Editing a nanobody against a RelE/ParE family toxin

A glutamate on one strand of a bacterial type II toxin-antitoxin system RelE/ParE family toxin sits amid the surface this nanobody covers, with hydrophobic side chains and further charges nearby. All structures here are computed, and every statement about binding rests on calculation, not experiment.

The target sequence: MTLQVFQSPLFERQKKHLHPKEIGILDDVIRRLSDDPQIGQEKKGDLASVCVYKFKVKTRLLLLAYEFNESELLLISIESHQHFYRDLKRYIKA

The starting nanobody: QVQLVESGGGLVQVGGSLRLSCVVSGSVYSIFRMGWYRQAPGKRREMVADIRSDGSTIYAGSVKGRFTISRDNAKKTSYLQMNNVKPEDTGVYYCRLLDDGYYWGQGTQVTVSS

Folding the sequences together gives this model.
Amino acid sequence: MTLQVFQSPLFERQKKHLHPKEIGILDDVIRRLSDDPQIGQEKKGDLASVCVYKFKVKTRLLLLAYEFNESELLLISIESHQHFYRDLKRYIKA
Amino acid sequence: QVQLVESGGGLVQVGGSLRLSCVVSGSVYSIFRMGWYRQAPGKRREMVADIRSDGSTIYAGSVKGRFTISRDNAKKTSYLQMNNVKPEDTGVYYCRLLDDGYYWGQGTQVTVSS
Repeated sequence: MTLQVFQSPLFERQKKHLHPKEIGILDDVIRRLSDDPQIGQEKKGDLASVCVYKFKVKTRLLLLAYEFNESELLLISIESHQHFYRDLKRYIKA
Repeated sequence: QVQLVESGGGLVQVGGSLRLSCVVSGSVYSIFRMGWYRQAPGKRREMVADIRSDGSTIYAGSVKGRFTISRDNAKKTSYLQMNNVKPEDTGVYYCRLLDDGYYWGQGTQVTVSS
């Protein structure tokens, strides 16, 4: 069963700043997740609904944050490991 | 600064009804997704209901037909109407806003008693 993919405004903005090769690999990752969303790592605590899929492009490590349900794959953010945790901390303090 | 404030949680009898509210404070340009999630002890936080920017809705299978999500854009408020509640609906209910940021409320406890 292939999930319908939705992109948040945050994800869309972050994707625009990726190198074309990174976008190509990201698109392959999204296709895989739409067919099998459980291959990512489930988060706990305040992020318990969020899954993270980590992948490497050349020397850069990227993290894709997403959620899924019976019908949807919702893409939340895409960024480097360093920036990913900084941005998540801000959401908790809101 | 964007904040989400839930209200309406509490004790409800099996088969009863409860209405949760979530008010968004602060400046939010547009709302991409606004929804309700719940978490029982030892369980993963799961989507209960979500409302998309175009007004369309999605529900978890376990609540479809019993719960209704709605939104009042003028008041920047989301509502979750919970009807015919079951013991399985017990948990902490969280409001979630997704737009150019990713925000959660602090949660409100719903306890379904027999």

Residues are numbered sequentially along each chain, not by an antibody scheme. That glutamate is target Glu67. Each candidate edits the nanobody and is compared with the parent sequence, the best design so far.

The first candidate, p.Leu98Arg, shows greatly reduced predicted binding. Leu98, in CDR3, rests against target Ser8 and Leu74, whereas the arginine variant cannot be placed reliably on the target. A long, charged side chain probably suits this partly hydrophobic spot poorly.

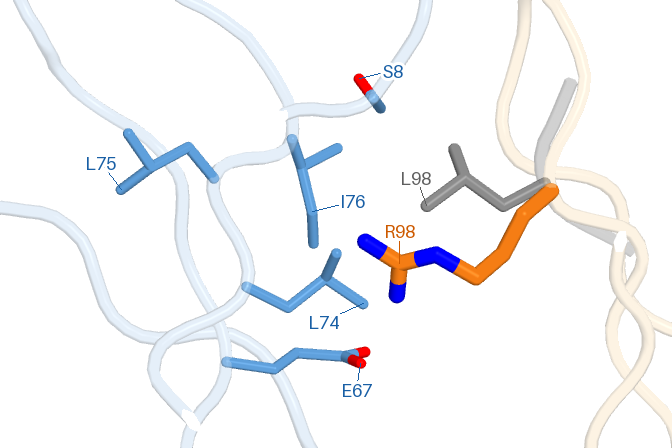
Binder p.Leu98Arg, overlaid on the parent pose near target Ser8, Leu74 and Ile76, with the old side chain gray, the new one orange and target residues blue. Here and below, any dashes link polar atoms that lie close in one sampled model; a bond that most other predictions lack is treated as absent in the text.

With p.Arg33His + p.Tyr103Val, the binder is predicted to grip far worse. Arg33 in CDR1 forms a salt bridge with target Glu72, and Tyr103 in CDR3 only grazes target Tyr91. The variant has no dependable pose. Histidine, shorter and mostly neutral, is a plausible cause, but the pair leaves the blame unassigned.

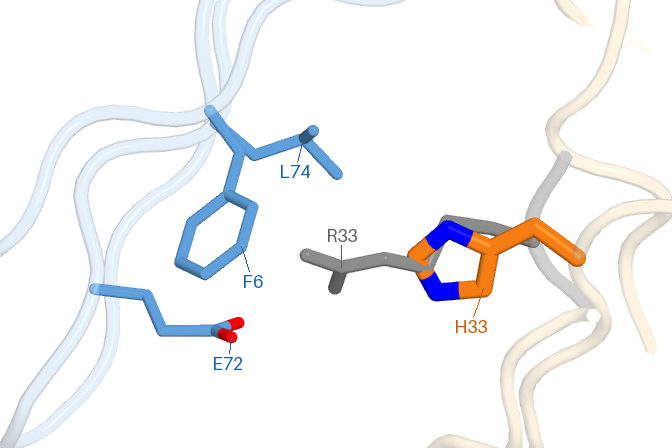
Binder p.Arg33His, overlaid on the parent pose near target Phe6, Glu72 and Leu74.

With p.Asp100Trp, the modelled association deteriorates sharply. Asp100 in CDR3 pairs with Arg13 on a target helix, and with tryptophan no convincing complex emerges. Added bulk or the loss of negative charge could be responsible.

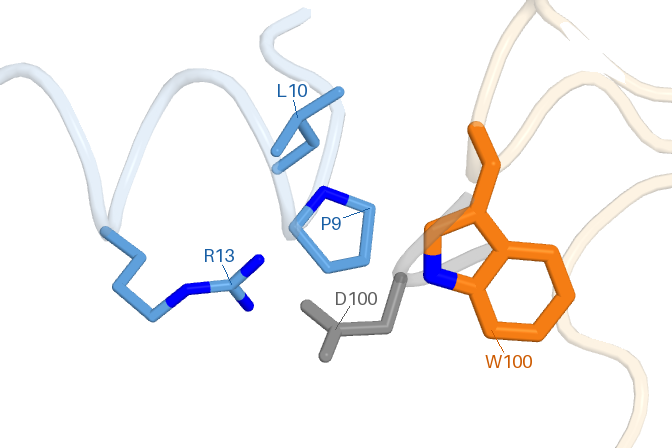
Binder p.Asp100Trp, overlaid on the parent pose near target Pro9, Leu10 and Arg13.

If p.Asp99Asn is introduced, predicted binding hardly changes. This CDR3 residue goes from brushing target Pro9 and Leu10 to a main-chain hydrogen bond with Leu10, while binder Asp100 trades its salt bridge to target Arg13 for a backbone hydrogen bond. Gains and losses seem to cancel, and the parent sequence stays.

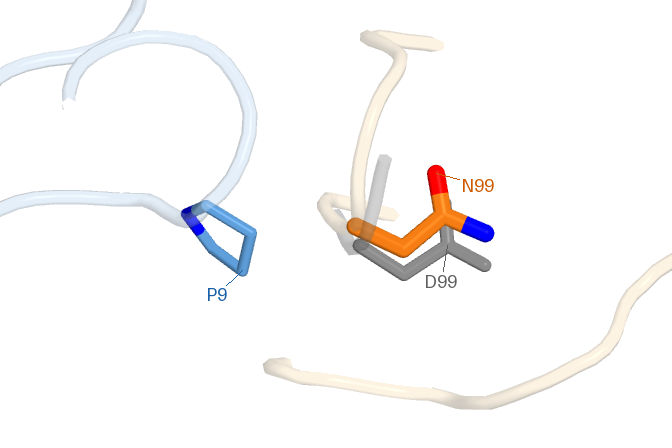
Binder p.Asp99Asn beside target Pro9.

The edit p.Arg52Gly seems, in the model, to hurt binding. Arg52 in CDR2 lies against target Phe6 and forms a salt bridge with target Glu72; glycine does neither. Binder Asp50 also ends up close to Glu72, so repulsion may add to the loss.

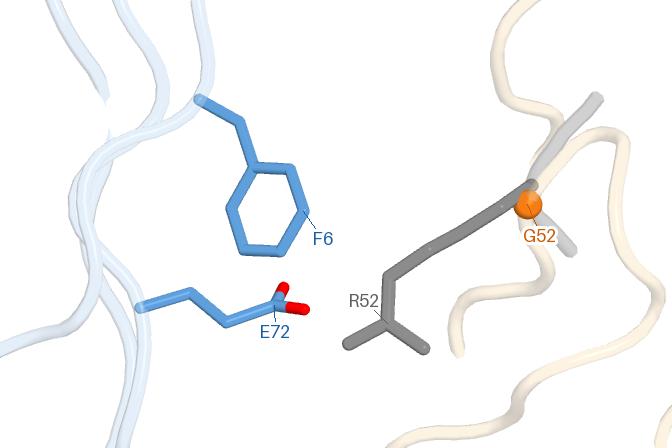
Binder p.Arg52Gly with target Phe6 and Glu72.

The p.Tyr102Met variant is predicted to bind more tightly than the parent sequence. Tyr102 in CDR3 contacts target Val50, Ile76 and Tyr91 and hydrogen-bonds to target Glu67; methionine keeps only Ile76. Elsewhere, binder Tyr29 reaches target Pro9, Arg33 reaches target Leu74, and the Asp99 backbone bonds to target Leu10, although some framework packing is lost. A flexible side chain may let the loops settle better. The edit is carried forward.

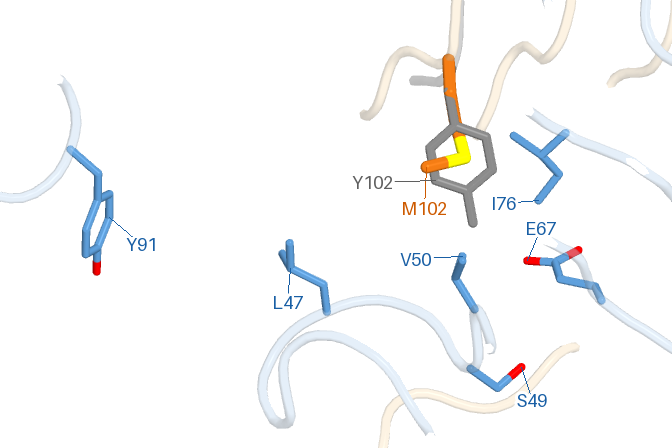
Binder p.Tyr102Met among target Val50, Glu67, Ile76 and Tyr91.

The p.Arg33Lys candidate shows much weaker predicted binding. Arg33 now engages both target Glu72 and Leu74, and the lysine variant finds no trustworthy pose. Positive charge alone appears insufficient; the reach and flat, hydrogen-bonding guanidinium group of arginine probably matter.

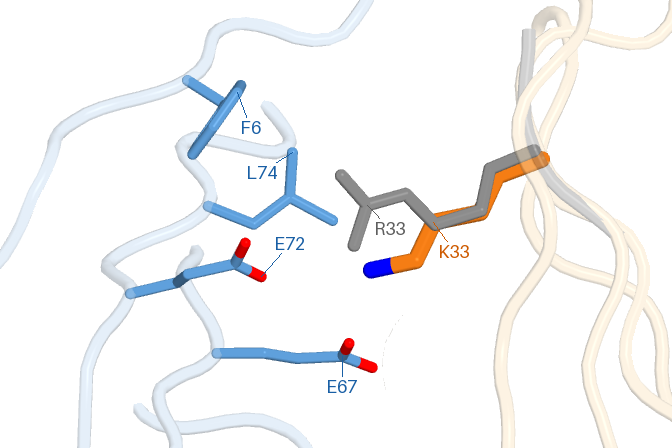
Binder p.Arg33Lys near target Phe6, Glu72 and Leu74.

With p.Gly101Tyr + p.Met102Ile, the computed grip is far worse. In CDR3, Gly101 skims target Leu10, whereas tyrosine leans on target Arg90; isoleucine retains methionine's contact with target Ile76. The pose shifts, and although binder Tyr103 gains target Lys93, the binder gives up contacts along target Gln7, Ser8 and Pro9. Either edit, or their combination, could be at fault.

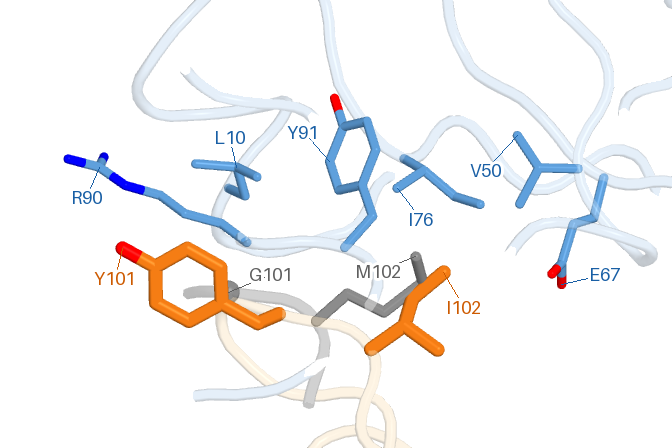
Binder p.Gly101Tyr + p.Met102Ile with target Leu10, Ile76, Arg90 and Tyr91.

With p.Tyr29Trp + p.Asp100Asn, the predicted association deteriorates badly. In the parent sequence, Tyr29 of CDR1 rests on target Pro9 and Asp100 makes a backbone hydrogen bond to target Arg13. The variant's placement is uncertain, so the larger ring and the lost charge cannot be judged separately.

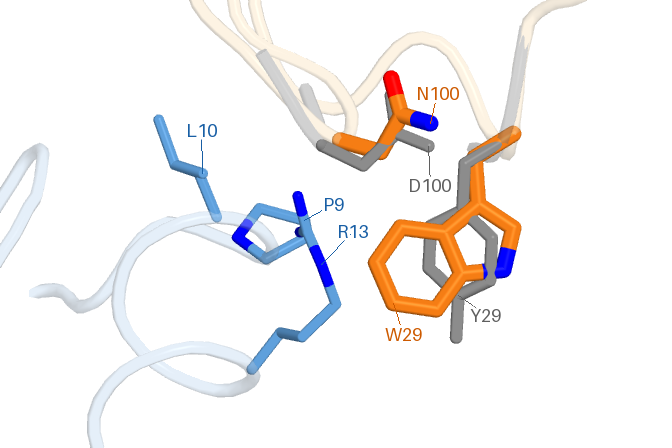
Binder p.Tyr29Trp + p.Asp100Asn, overlaid on the parent pose near target Pro9, Leu10 and Arg13.

If p.Phe32Trp is introduced, the prediction is impaired binding. Both rings at this CDR1 position cover target Gln7, Ser8, Pro9 and Leu74, but binder Tyr29 loses target Pro9. The larger indole may nudge the loop without adding useful contact.

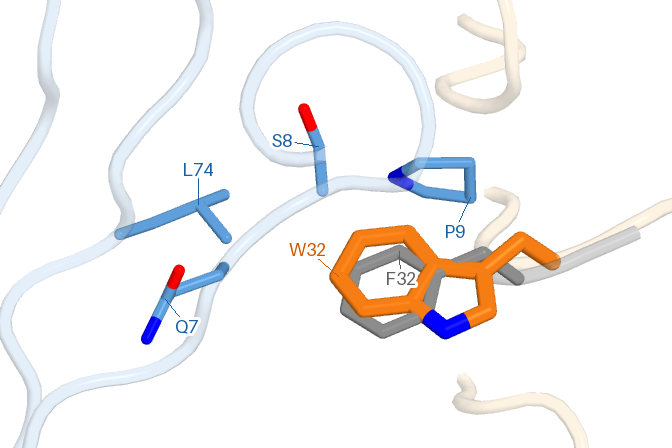
Binder p.Phe32Trp against target Gln7, Ser8, Pro9 and Leu74.

The pair p.Tyr29Arg + p.Arg96Tyr seems to hurt modelled binding severely. It replaces both the ring on target Pro9 and the CDR3 arginine that forms a salt bridge with target Glu67, and no reliable complex results. Tyrosine cannot balance the glutamate's charge, though either edit may contribute.

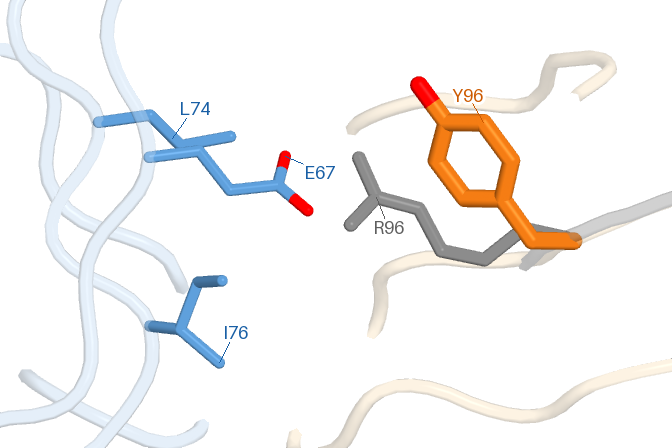
Binder p.Arg96Tyr, overlaid on the parent pose near target Glu67, Leu74 and Ile76.

The p.Arg33Ile variant is expected to bind far less tightly than the parent sequence. Isoleucine preserves the contact with target Leu74 but not the salt bridge to target Glu72, and binder Trp104 newly meets target Ile92. Hydrophobic packing apparently cannot replace arginine's polar end.

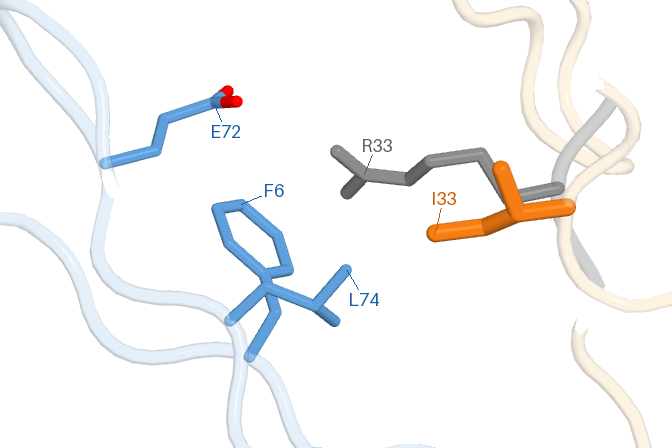
Binder p.Arg33Ile near target Phe6, Glu72 and Leu74.

The p.Ile58Lys candidate shows a large fall in predicted binding. Ile58 in CDR2 lightly touches target Asn69 and Glu72; lysine lightly touches target Ser71 and Glu72 without forming a salt bridge. Binder Tyr29, Arg33 and Leu98 lose packing on target Pro9, Leu74 and Ile76, respectively. The local contacts do little to explain so large an effect.

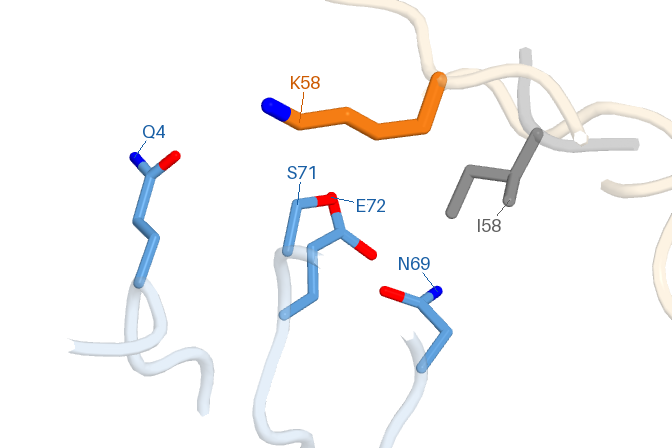
Binder p.Ile58Lys near target Asn69, Ser71 and Glu72.

With p.Leu98Ile, the binder grips worse in the model. Leucine fits against target Ser8, Leu74 and Ile76, whereas isoleucine only grazes the first two, and binder Arg33 loses target Leu74. Since the residues are isomers, shape is the likely difference: isoleucine branches nearer the backbone.

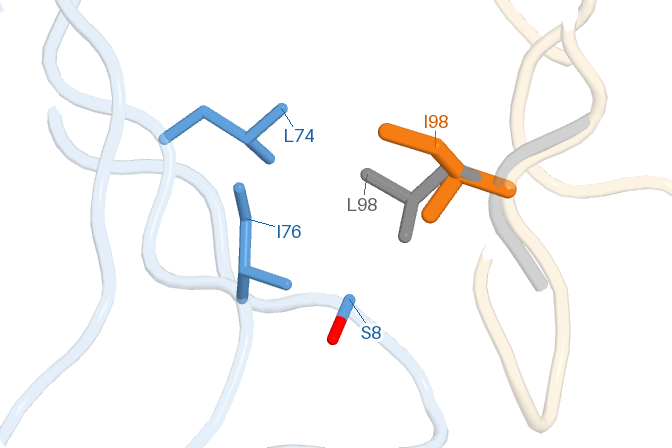
Binder p.Leu98Ile with target Ser8, Leu74 and Ile76.

With p.Arg96Asn, the computed association deteriorates greatly, and no credible pose remains. Asparagine is too short and neutral to reproduce the salt bridge with target Glu67. This single edit supports the inference that Arg96 anchors the interface.

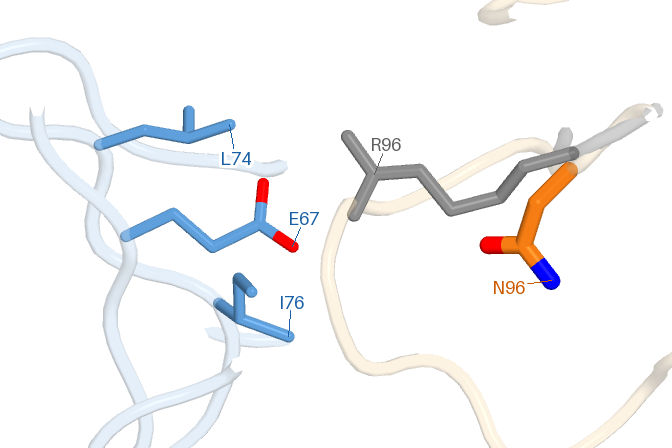
Binder p.Arg96Asn, overlaid on the parent pose near target Glu67, Leu74 and Ile76.

If p.Met34Leu + p.Gly101Tyr is introduced, predicted binding improves. Position 34 in CDR1 makes no steady target contact with either side chain. Position 101 goes from skimming target Leu10 to lying against target Tyr91 and Lys93. The pose shifts, bringing framework Tyr37, Arg44 and Arg45 onto target Ser49 while contacts with target Ser8, Pro9 and Leu74 are lost. The tyrosine is the more visible contributor, but neither edit is tested alone. Its earlier poor showing may reflect its pairing with Ile102. Both edits are carried forward.

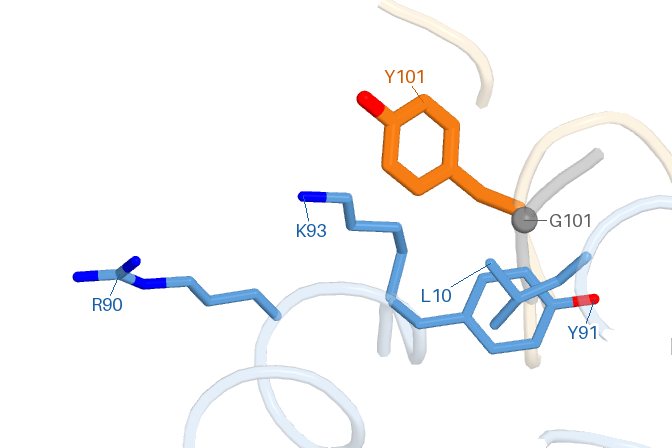
Binder p.Gly101Tyr with target Leu10, Arg90, Tyr91 and Lys93.

The edit p.Asp99Gly seems to help modelled binding. Aspartate only brushes target Pro9 and Tyr91, whereas glycine makes a backbone hydrogen bond to Tyr91. Glycine's conformational freedom probably lets CDR3 turn toward that residue. This candidate becomes the parent sequence.

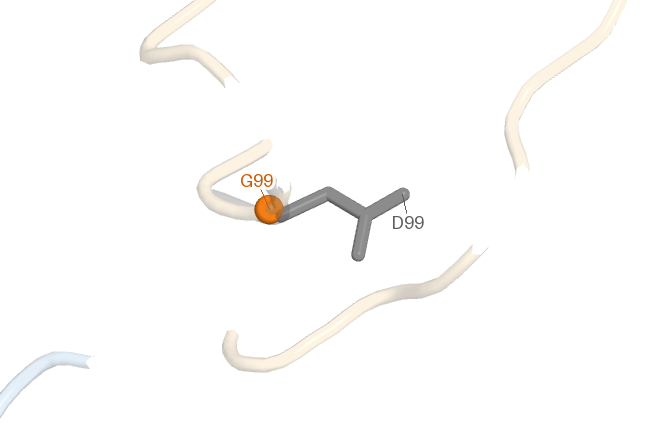
Binder p.Asp99Gly, with no target residue close enough to be drawn.

The p.Asp100Glu variant is predicted to bind about as tightly as the parent sequence, which is retained. Asp100 now only grazes target Arg13 and Tyr91, and glutamate grazes Tyr91 alone. A slightly longer acid seems to matter little at this peripheral position.

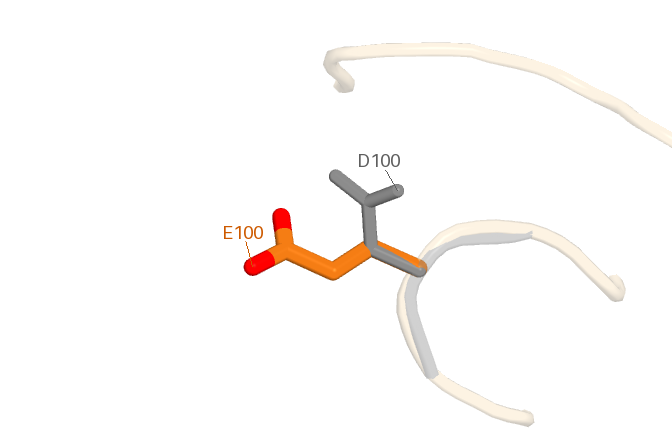
Binder p.Asp100Glu, with no target residue close enough to be drawn.

The p.Arg52Asn candidate shows greatly reduced predicted binding. Asparagine loses the salt bridge to target Glu72 and scarcely reaches target Phe6, while binder Phe32 comes away from target Gln7, Ser8 and Leu74. As with glycine, removing the arginine appears to loosen neighboring CDR1 as well.

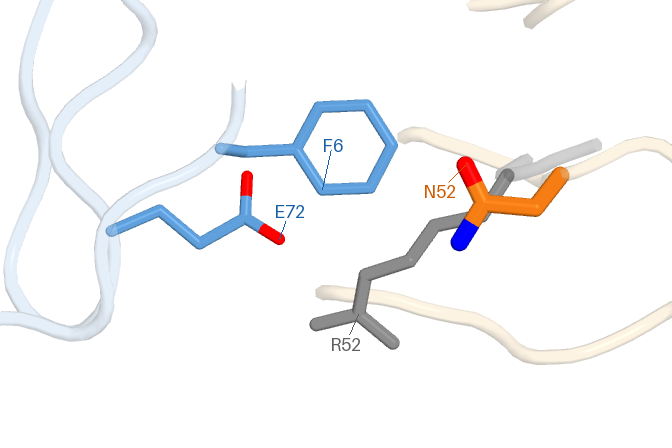
Binder p.Arg52Asn with target Phe6 and Glu72.

The best design overall carries p.Met34Leu + p.Asp99Gly + p.Gly101Tyr + p.Tyr102Met. Its interface is modelled with confidence, and its predicted binding is far better than that of the starting nanobody.

The final sequence: QVQLVESGGGLVQVGGSLRLSCVVSGSVYSIFRLGWYRQAPGKRREMVADIRSDGSTIYAGSVKGRFTISRDNAKKTSYLQMNNVKPEDTGVYYCRLLGDYMYWGQGTQVTVSS

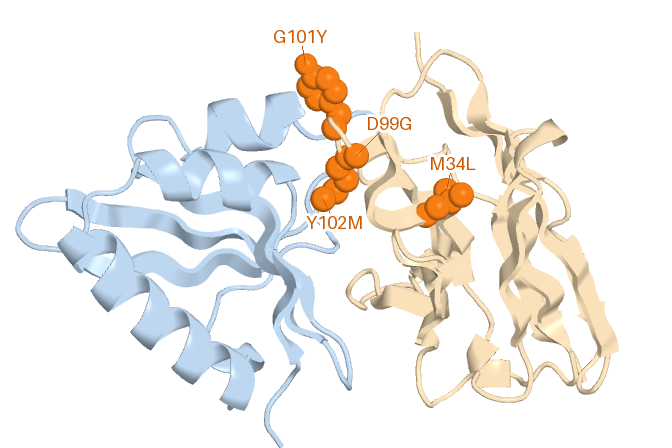
The final complex, with the target pale blue, the binder pale orange and side chains that differ from the start as orange spheres.

Against this target, the predictions favor arginine at binder positions 33 and 52, facing target Glu72, and at 96, facing target Glu67. Every replacement tried there fares worse, even lysine at 33. They also favor closely fitted hydrophobic residues: phenylalanine at 32, over target Gln7 to Pro9 and Leu74, leucine at 98 and isoleucine at 58. Framework Tyr37, Arg44 and Arg45, never edited, hold the region of target Glu42, Ala48, Ser49 and Glu67.

In CDR3, the predictions favor glycine at 99, an acid at 100, tyrosine at 101 (alongside Leu34) and flexible methionine at 102. This loop lies along the target's C-terminal residues, where Met102 contacts target Ile76, Tyr91 and Ile92 and, with framework Trp104, makes main-chain hydrogen bonds to the stretch from Tyr91 to Lys93. The changes to avoid, by these calculations, are losing any of the three arginines, adding positive charge at 58 or 98, placing tryptophan at 32 or 100, and using isoleucine at 98 or possibly 102.